The target is the energy transducer TonB from Granulicella arctica, or possibly one domain of it. Its binding site is a patch of beta strands and bordering loops, met here by a three-helix minibinder of 72 residues.

Target sequence: MRSLQNVTLIALVLIAVRAEAQQPACGLTSMRESVAPFLPSIAKAAHVQGTVVLLVNFTRSGEANSVTVVAGPEMLLESALEFVRGWRANSFSGVRTCPIAIDYRLQQEGDKQVPRFQRQDLHHGTVNSGVPIVIP

Starting binder: NSEAIMAALRSLLYSLLSQPSLSDEEIKLFKERIEELKKKESEIPESERERYRSMVKAAEGMAKYLEKEKKQ

Folding the sequences together gives this model.
């Protein structure tokens, strides 16, 4: 019978438990994103990819009233801002300021085909440079 | 492996995005973990390093934002 006792395992469990006890950063409970953006062609040409983090303020009617940039590659900011400005919050239960991360990924030759946009949850989504860029 | 390192960084950023209030000690622990992950950049394939650096900067930016919010 092998039993593994490890202090590092306890530290990892504490992090996971804390996540379970937390409230969302904002009161957003559901939303509808606008039409997903393409990874900008100038960013693709310069081989720029990365993560944009925004603070989106939703109005009572669910519109993105203002958007503040927290971080992100400069060539991707306009794309991310235009995208989230089209988002509509369907319902709220409290705070209307929502941190949003949009990860921009360049696809490489041979990679699996993925959707242009994949939303992991209310706070996180990924824009992929997909197959349609090869078809003009 | 590099997939595990990238996933750890993504999970850390995701945790920062979803936590509306953190203690000073909790923010310090997140910042220390970010620094540990920064040191692992050489384990990331060259083709992924720009994306990795950007995500590190995103996590740093979010941690810095959360510190500012605690000041009022």

All structures and outcomes here are computed, and none is measured in the lab. Each step alters the current lead, which at first is the starting binder.

## Step 1: Glu50 to Gln

Glu50, in the binder's third helix, grazes the target's Gln49. Is binding up, down or flat with Gln here?

Prediction: Up, and this variant becomes the current lead. Gln50 rests against the target's Val48, and the binder shifts position. A neutral amide probably settles beside this loop more easily than a charged carboxylate.

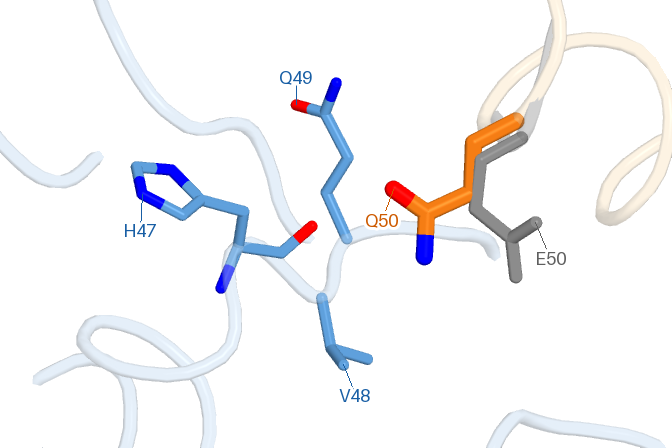
Glu50 to Gln near the target's His47, Val48 and Gln49, with the old side chain gray, the new one orange and target residues blue. Only one of the repeated predictions is pictured each time, with dashes for its possible hydrogen bonds; the text follows the consensus of the predictions, so the two can differ.

## Step 2: Arg51 to Ser

The binder's Arg51 lies against the target's Gln49 and like-charged Arg105, and forms a salt bridge with its Asp103. Does Ser cost us any binding?

Prediction: Yes, a great deal, so Arg51 stays. Ser only brushes Gln49, and the binder moves. Its Leu13 gains contact with the target's Val53, but its Tyr14 loses a hydrogen bond and its Ala58 loses packing. Arginine's reach and charge likely help seat the binder.

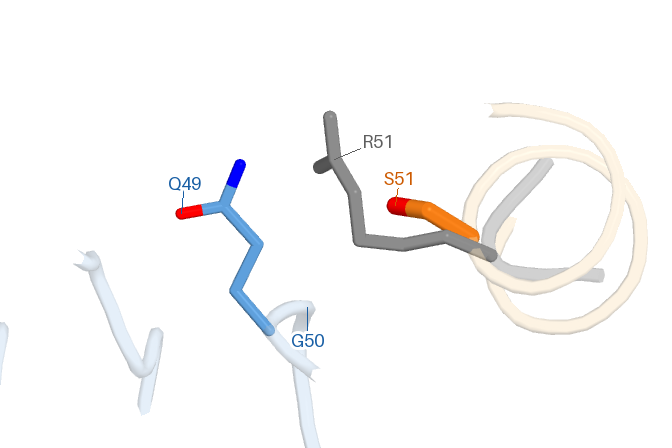
Arg51 to Ser near the target's Gln49 and Gly50, with the old binder laid onto the new pose.

## Step 3: Leu17 to Phe

Leu17, in the binder's first helix, sits on the target's Pro99 and Ala101. How does the Phe variant compare with the current lead in affinity?

Prediction: It falls short and is dropped. The ring keeps both contacts and also reaches the target's Val53, Ile100 and His124. Touching more need not mean fitting better, and the rigid ring may crowd this spot.

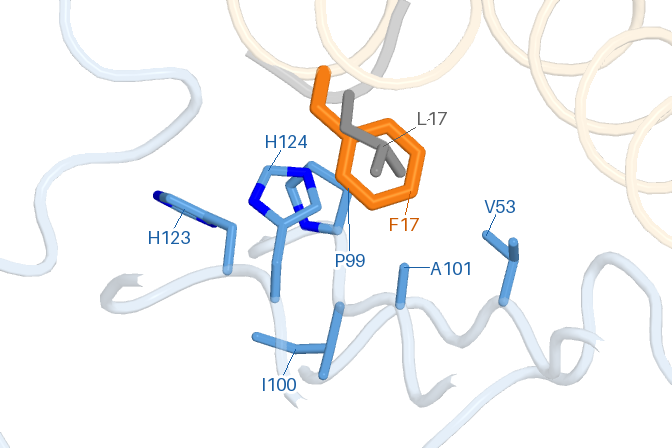
Leu17 to Phe among the target's Val53, Pro99, Ile100, Ala101, His123 and His124.

## Step 4: Gln50 to Phe

The binder's Gln50 leans on the target's Val48. Does the Phe variant lose affinity?

Prediction: Yes, affinity is lost, and Gln50 stays. Phe spreads across the target's Val48, Gln49 and Pro73, but cannot make side-chain hydrogen bonds. Given the Glu result, this position seems to prefer a group that is polar yet uncharged.

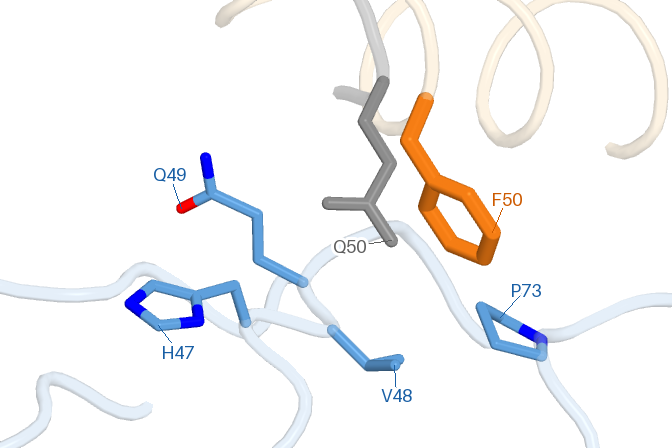
Gln50 to Phe beside the target's His47, Val48, Gln49 and Pro73.

## Step 5: Tyr14 to His

Tyr14, in the binder's first helix, presses against the target's His124 and hydrogen-bonds to it. Does binding rise, fall or hold with His?

Prediction: It rises, and His14 joins Gln50 in the current lead. The smaller ring hydrogen-bonds to the target's Asp121 instead. Histidine can donate a hydrogen bond to a carboxylate, which may be the better pairing here.

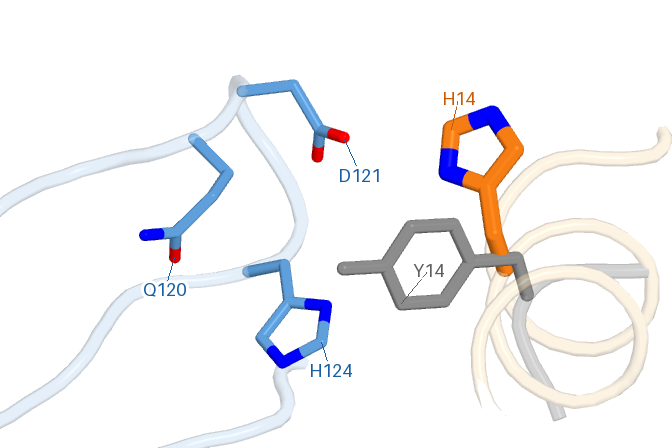
Tyr14 to His near the target's Gln120, Asp121 and His124.

## Step 6: Ser21 to Val and Ser54 to Ile

The binder's loop residue Ser21 skims the target's Ala21 and Gln23. Ser54, in the third helix, nestles against the target's Gly50 and hydrogen-bonds to the backbone of its Thr51. Does replacing both cost any binding?

Prediction: Yes, the loss is large, and neither is kept. No reliable bound arrangement emerges. Ile54 is a plausible cause, since it removes a hydroxyl and adds bulk close to the target's backbone, but the pair does not separate the effects.

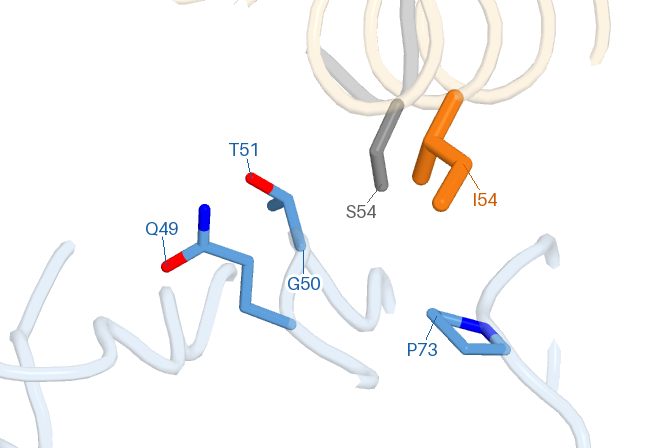
Ser54 to Ile near the target's Gln49, Gly50, Thr51 and Pro73.

## Step 7: Ala58 to Val

Ala58, one helical turn past the binder's Ser54, touches the target's Thr51. How does the Val variant's affinity compare with the current lead's?

Prediction: It falls far short, so Ala58 stays. The binder can no longer be placed with confidence. The helix probably lies too close to the strand to admit a branched side chain, and valine also favors helices less than alanine.

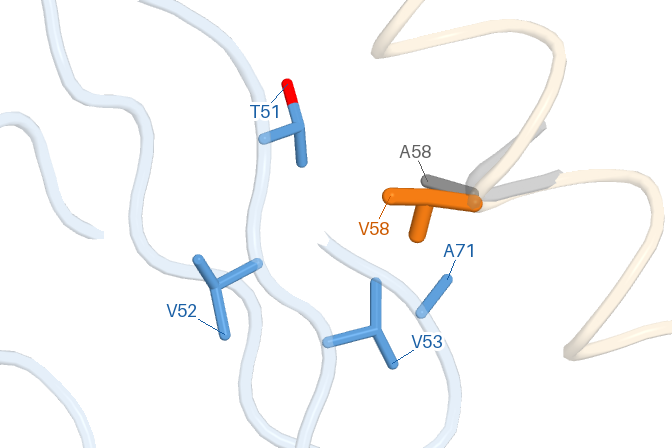
Ala58 to Val, laid onto the earlier pose, near the target's Thr51, Val52, Val53 and Ala71.

## Step 8: Arg10 to Gly

Arg10, in the binder's first helix, forms a salt bridge with the target's Asp103. Does the Gly variant lose affinity?

Prediction: No, affinity is about the same, and the current lead stands. Gly makes no lasting target contact. The binder's Met62 gains packing on the target's Val53, while its Gln50 loses a hydrogen bond to the target's His47 backbone. The salt bridge appears dispensable, perhaps because water competes for both charges.

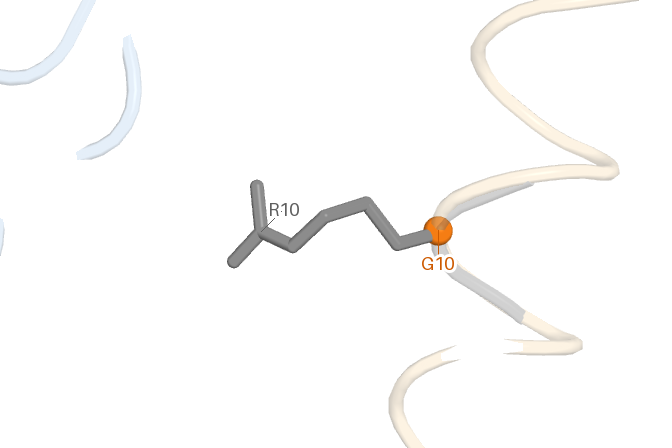
Arg10 to Gly, with the old binder laid onto the new pose and no target residue close enough to draw.

## Step 9: Leu17 to Lys

The binder's Leu17 still covers the target's Pro99 and Ala101. Is binding up, down or flat with Lys?

Prediction: Far down, and Leu17 stays. No dependable docking position is found. Burying a charge against these nonpolar residues is probably costly. With Phe also faring worse, both size and hydrophobicity seem to matter.

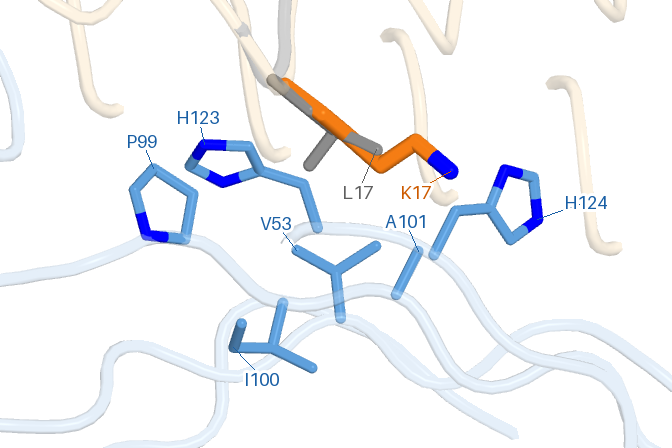
Leu17 to Lys, laid onto the earlier pose, among the target's Val53, Pro99, Ile100, Ala101, His123 and His124.

## Step 10: Ser21 to Ile

The binder's Ser21 only lightly meets the target's Ala21 and Gln23. Does Ile cost us any binding?

Prediction: No, binding holds, though the current lead is unchanged. Ile lies against the target's Gln23, and the binder's Met62 picks up the target's Val53. Tolerance of a branched residue here points toward Ile54 as the trouble in step 6, without proving it.

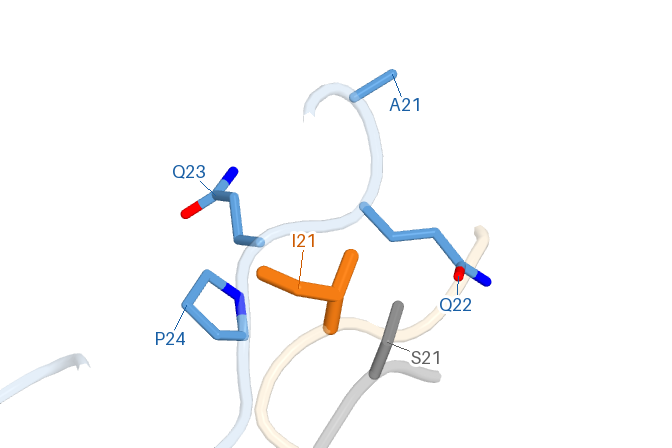
Ser21 to Ile beside the target's Ala21, Gln22, Gln23 and Pro24.

## Step 11: Glu48 to His

Glu48, in the binder's third helix, hydrogen-bonds to the target's Gln108. How does the His variant compare in affinity?

Prediction: It closely matches the current lead and is not adopted. His has no steady partner on the target, so the hydrogen bond seems to contribute little.

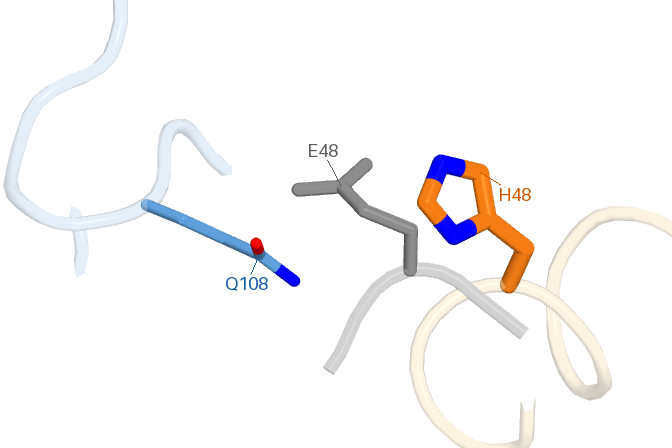
Glu48 to His near the target's Gln108.

## Step 12: Ser18 to Leu

Ser18, at the end of the binder's first helix, just reaches the target's His123. Does the Leu variant lose affinity?

Prediction: No, affinity is preserved, but Ser18 stays for lack of a gain. Leu makes fuller contact with His123, suggesting that there is room here but that nonpolar bulk alone adds little.

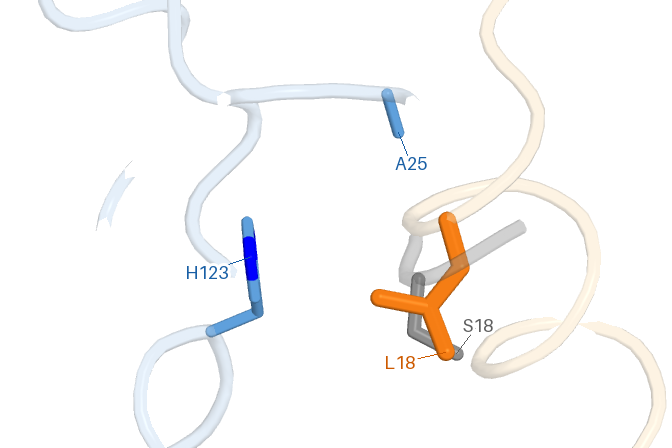
Ser18 to Leu near the target's Ala25 and His123.

## Step 13: Glu48 to Phe

The binder's Glu48 retains its hydrogen bond to the target's Gln108. Does binding rise, fall or hold with Phe?

Prediction: It falls, and Phe is dropped. The ring finds no stable target contact. His loses the same bond harmlessly, so the contacts do not explain this. An exposed hydrophobic ring may simply be unfavorable.

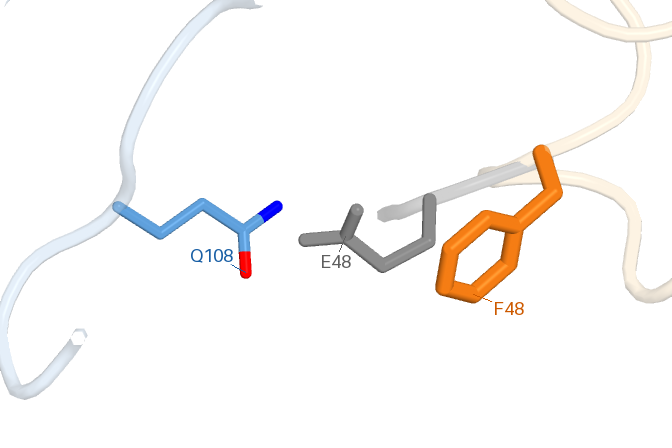
Glu48 to Phe near the target's Gln108.

## Step 14: Glu48 to Asp

Asp keeps the charge of the binder's Glu48, which touches the target's Gln108, on a shorter side chain. Does that cost any binding?

Prediction: No, binding holds, and the current lead stands. Asp makes no persistent contact, again suggesting that the bond to Gln108 is optional.

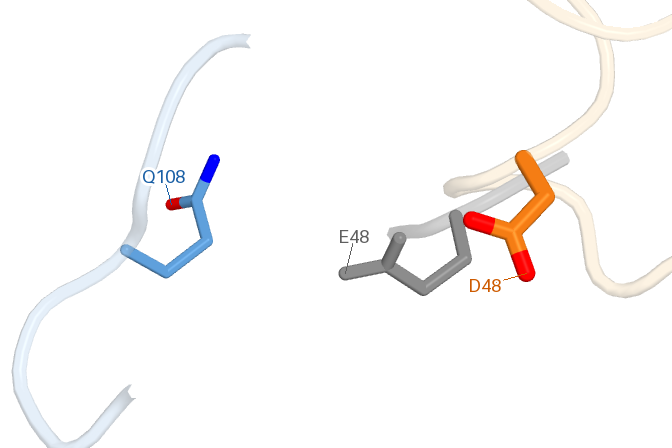
Glu48 to Asp near the target's Gln108.

## Step 15: Asn1 to Gln

Asn1, at the binder's N-terminus, has no regular contact with the target. How does the Gln variant compare in affinity?

Prediction: It matches the current lead and is not kept. Gln also stays clear of the target, so the exchange of similar amides probably leaves the interface undisturbed.

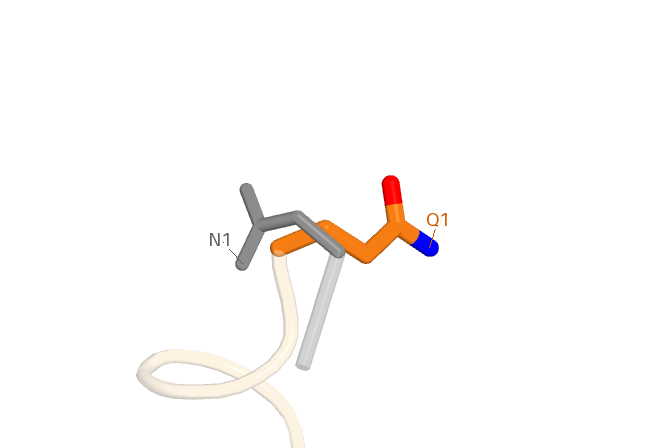
Asn1 to Gln, with no target residue close enough to draw.

## Step 16: Glu48 to Arg

Arg reverses the charge of the binder's Glu48, the partner of the target's Gln108. Does this variant lose affinity?

Prediction: No, affinity is preserved, and Glu48 stays. Arg makes no lasting contact, and the binder's Gln50 loses a hydrogen bond to the target's Gln49 backbone. Position 48 seems to accept polar residues of either charge.

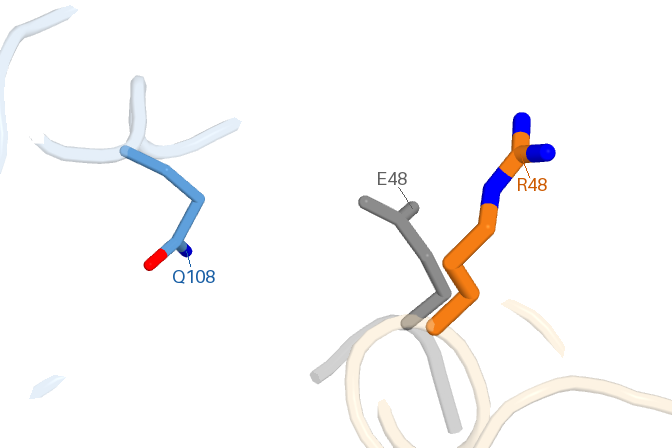
Glu48 to Arg near the target's Gln108.

## Step 17: Leu17 to Phe

This replacement returns, now with His14 in the binder. Leu17 again starts on the target's Pro99 and Ala101. Is binding up, down or flat?

Prediction: Far down, and Leu17 remains. Phe additionally touches the target's Val53, Ile100 and His123. The binder's Arg51 gains a salt bridge with the target's Asp103, while its Gln50 loses the bond to the target's Gln49 backbone. A loss in both backgrounds supports the idea that the ring is too bulky.

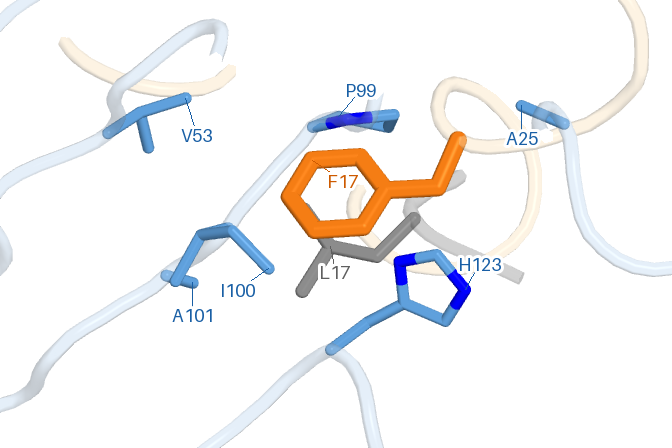
Leu17 to Phe among the target's Ala25, Val53, Pro99, Ile100, Ala101 and His123.

## Step 18: Ser18 to Thr and Pro20 to Gly

The binder's Ser18 grazes the target's His123, and Pro20, in the following loop, rests on the target's Ala25. Does replacing both cost any binding?

Prediction: No, binding improves, and both enter the current lead. Thr18 lies against His123 and forms a backbone-to-backbone hydrogen bond with Ala25. Gly20 forms another with the target's Gln23, though the binder's Gln50 loses its bond to the target's Gln49 backbone. Unlike proline, glycine is flexible and has a backbone NH, which may help the chains pair. Neither replacement is tested alone, so the gain belongs to the pair.

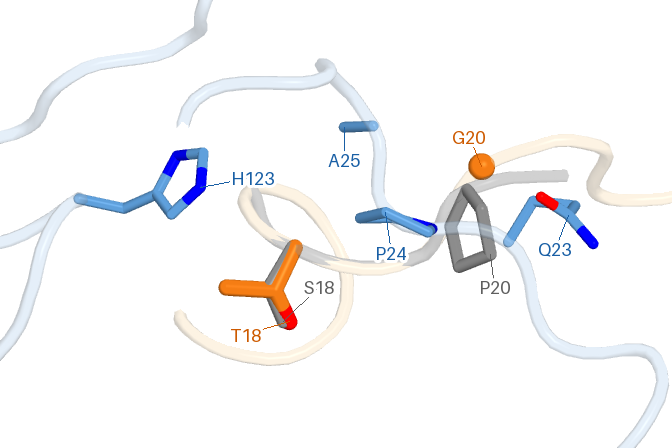
Ser18 to Thr and Pro20 to Gly near the target's Gln23, Pro24, Ala25 and His123, with the old binder laid onto the new pose.

## Step 19: Phe30 to Tyr

Phe30, in the binder's second helix, makes no steady target contact. How does the Tyr variant compare in affinity?

Prediction: It closely matches the current lead and is not adopted. Tyr also stays off the target, so its hydroxyl likely offers the interface nothing.

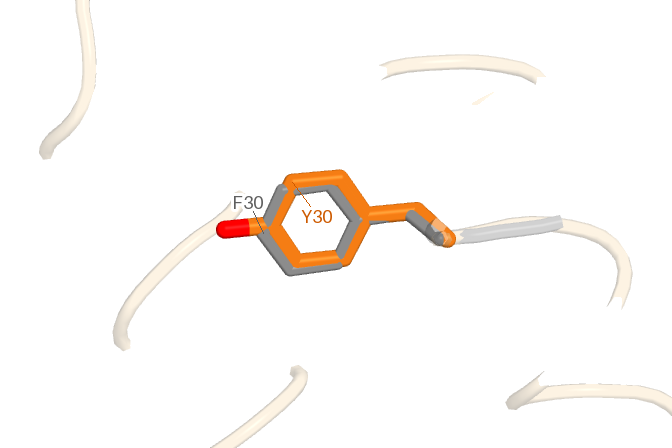
Phe30 to Tyr, with no target residue close enough to draw.

## The final design and what the target favors

The best design comes from step 18 and carries Tyr14 to His, Ser18 to Thr, Pro20 to Gly and Glu50 to Gln. It is predicted to bind far better than the starting binder, with a confidently modelled interface.

Final binder: NSEAIMAALRSLLHSLLTQGSLSDEEIKLFKERIEELKKKESEIPESERQRYRSMVKAAEGMAKYLEKEKKQ

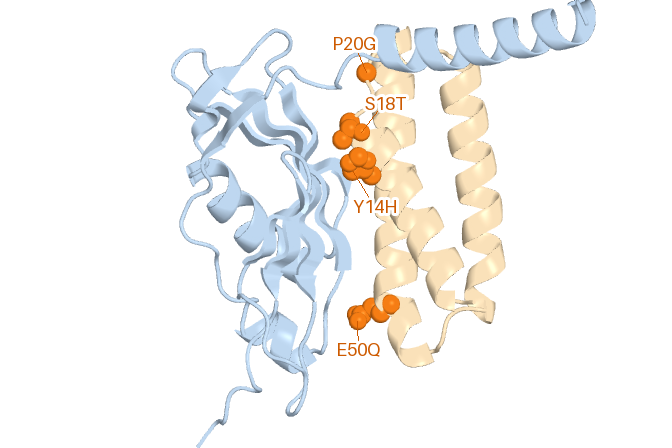
The whole final complex, with the target pale blue, the binder pale orange and side chains that differ from the start as orange spheres.

The predictions favor a close fit on the target's strands. Binder position 17 wants a medium-sized nonpolar side chain, Leu, over the target's Pro99 and Ala101. Against the target's Gly50 and Thr51, the binder does best with small Ala58 and probably Ser54. Its Arg51 supplies a long reach to the target's Gln49 and Arg105. Its Met62 and Tyr65 cover the target's Pro99 and Leu55, though neither is varied.

Around that core, the predictions favor hydrogen bonds: the binder's His14 to the target's Asp121, neutral Gln50 to the target's His47 backbone, and Thr18 and Gly20 together pairing with the target's backbone at Ala25 and Gln23. Binder positions 1, 10, 21 and 30 tolerate the single replacements tried, and 48 accepts varied polar residues.

The predictions argue against Phe or Lys at binder position 17, shortening Arg51 to Ser, branched bulk at 58 and probably 54, and Phe at 48 or 50.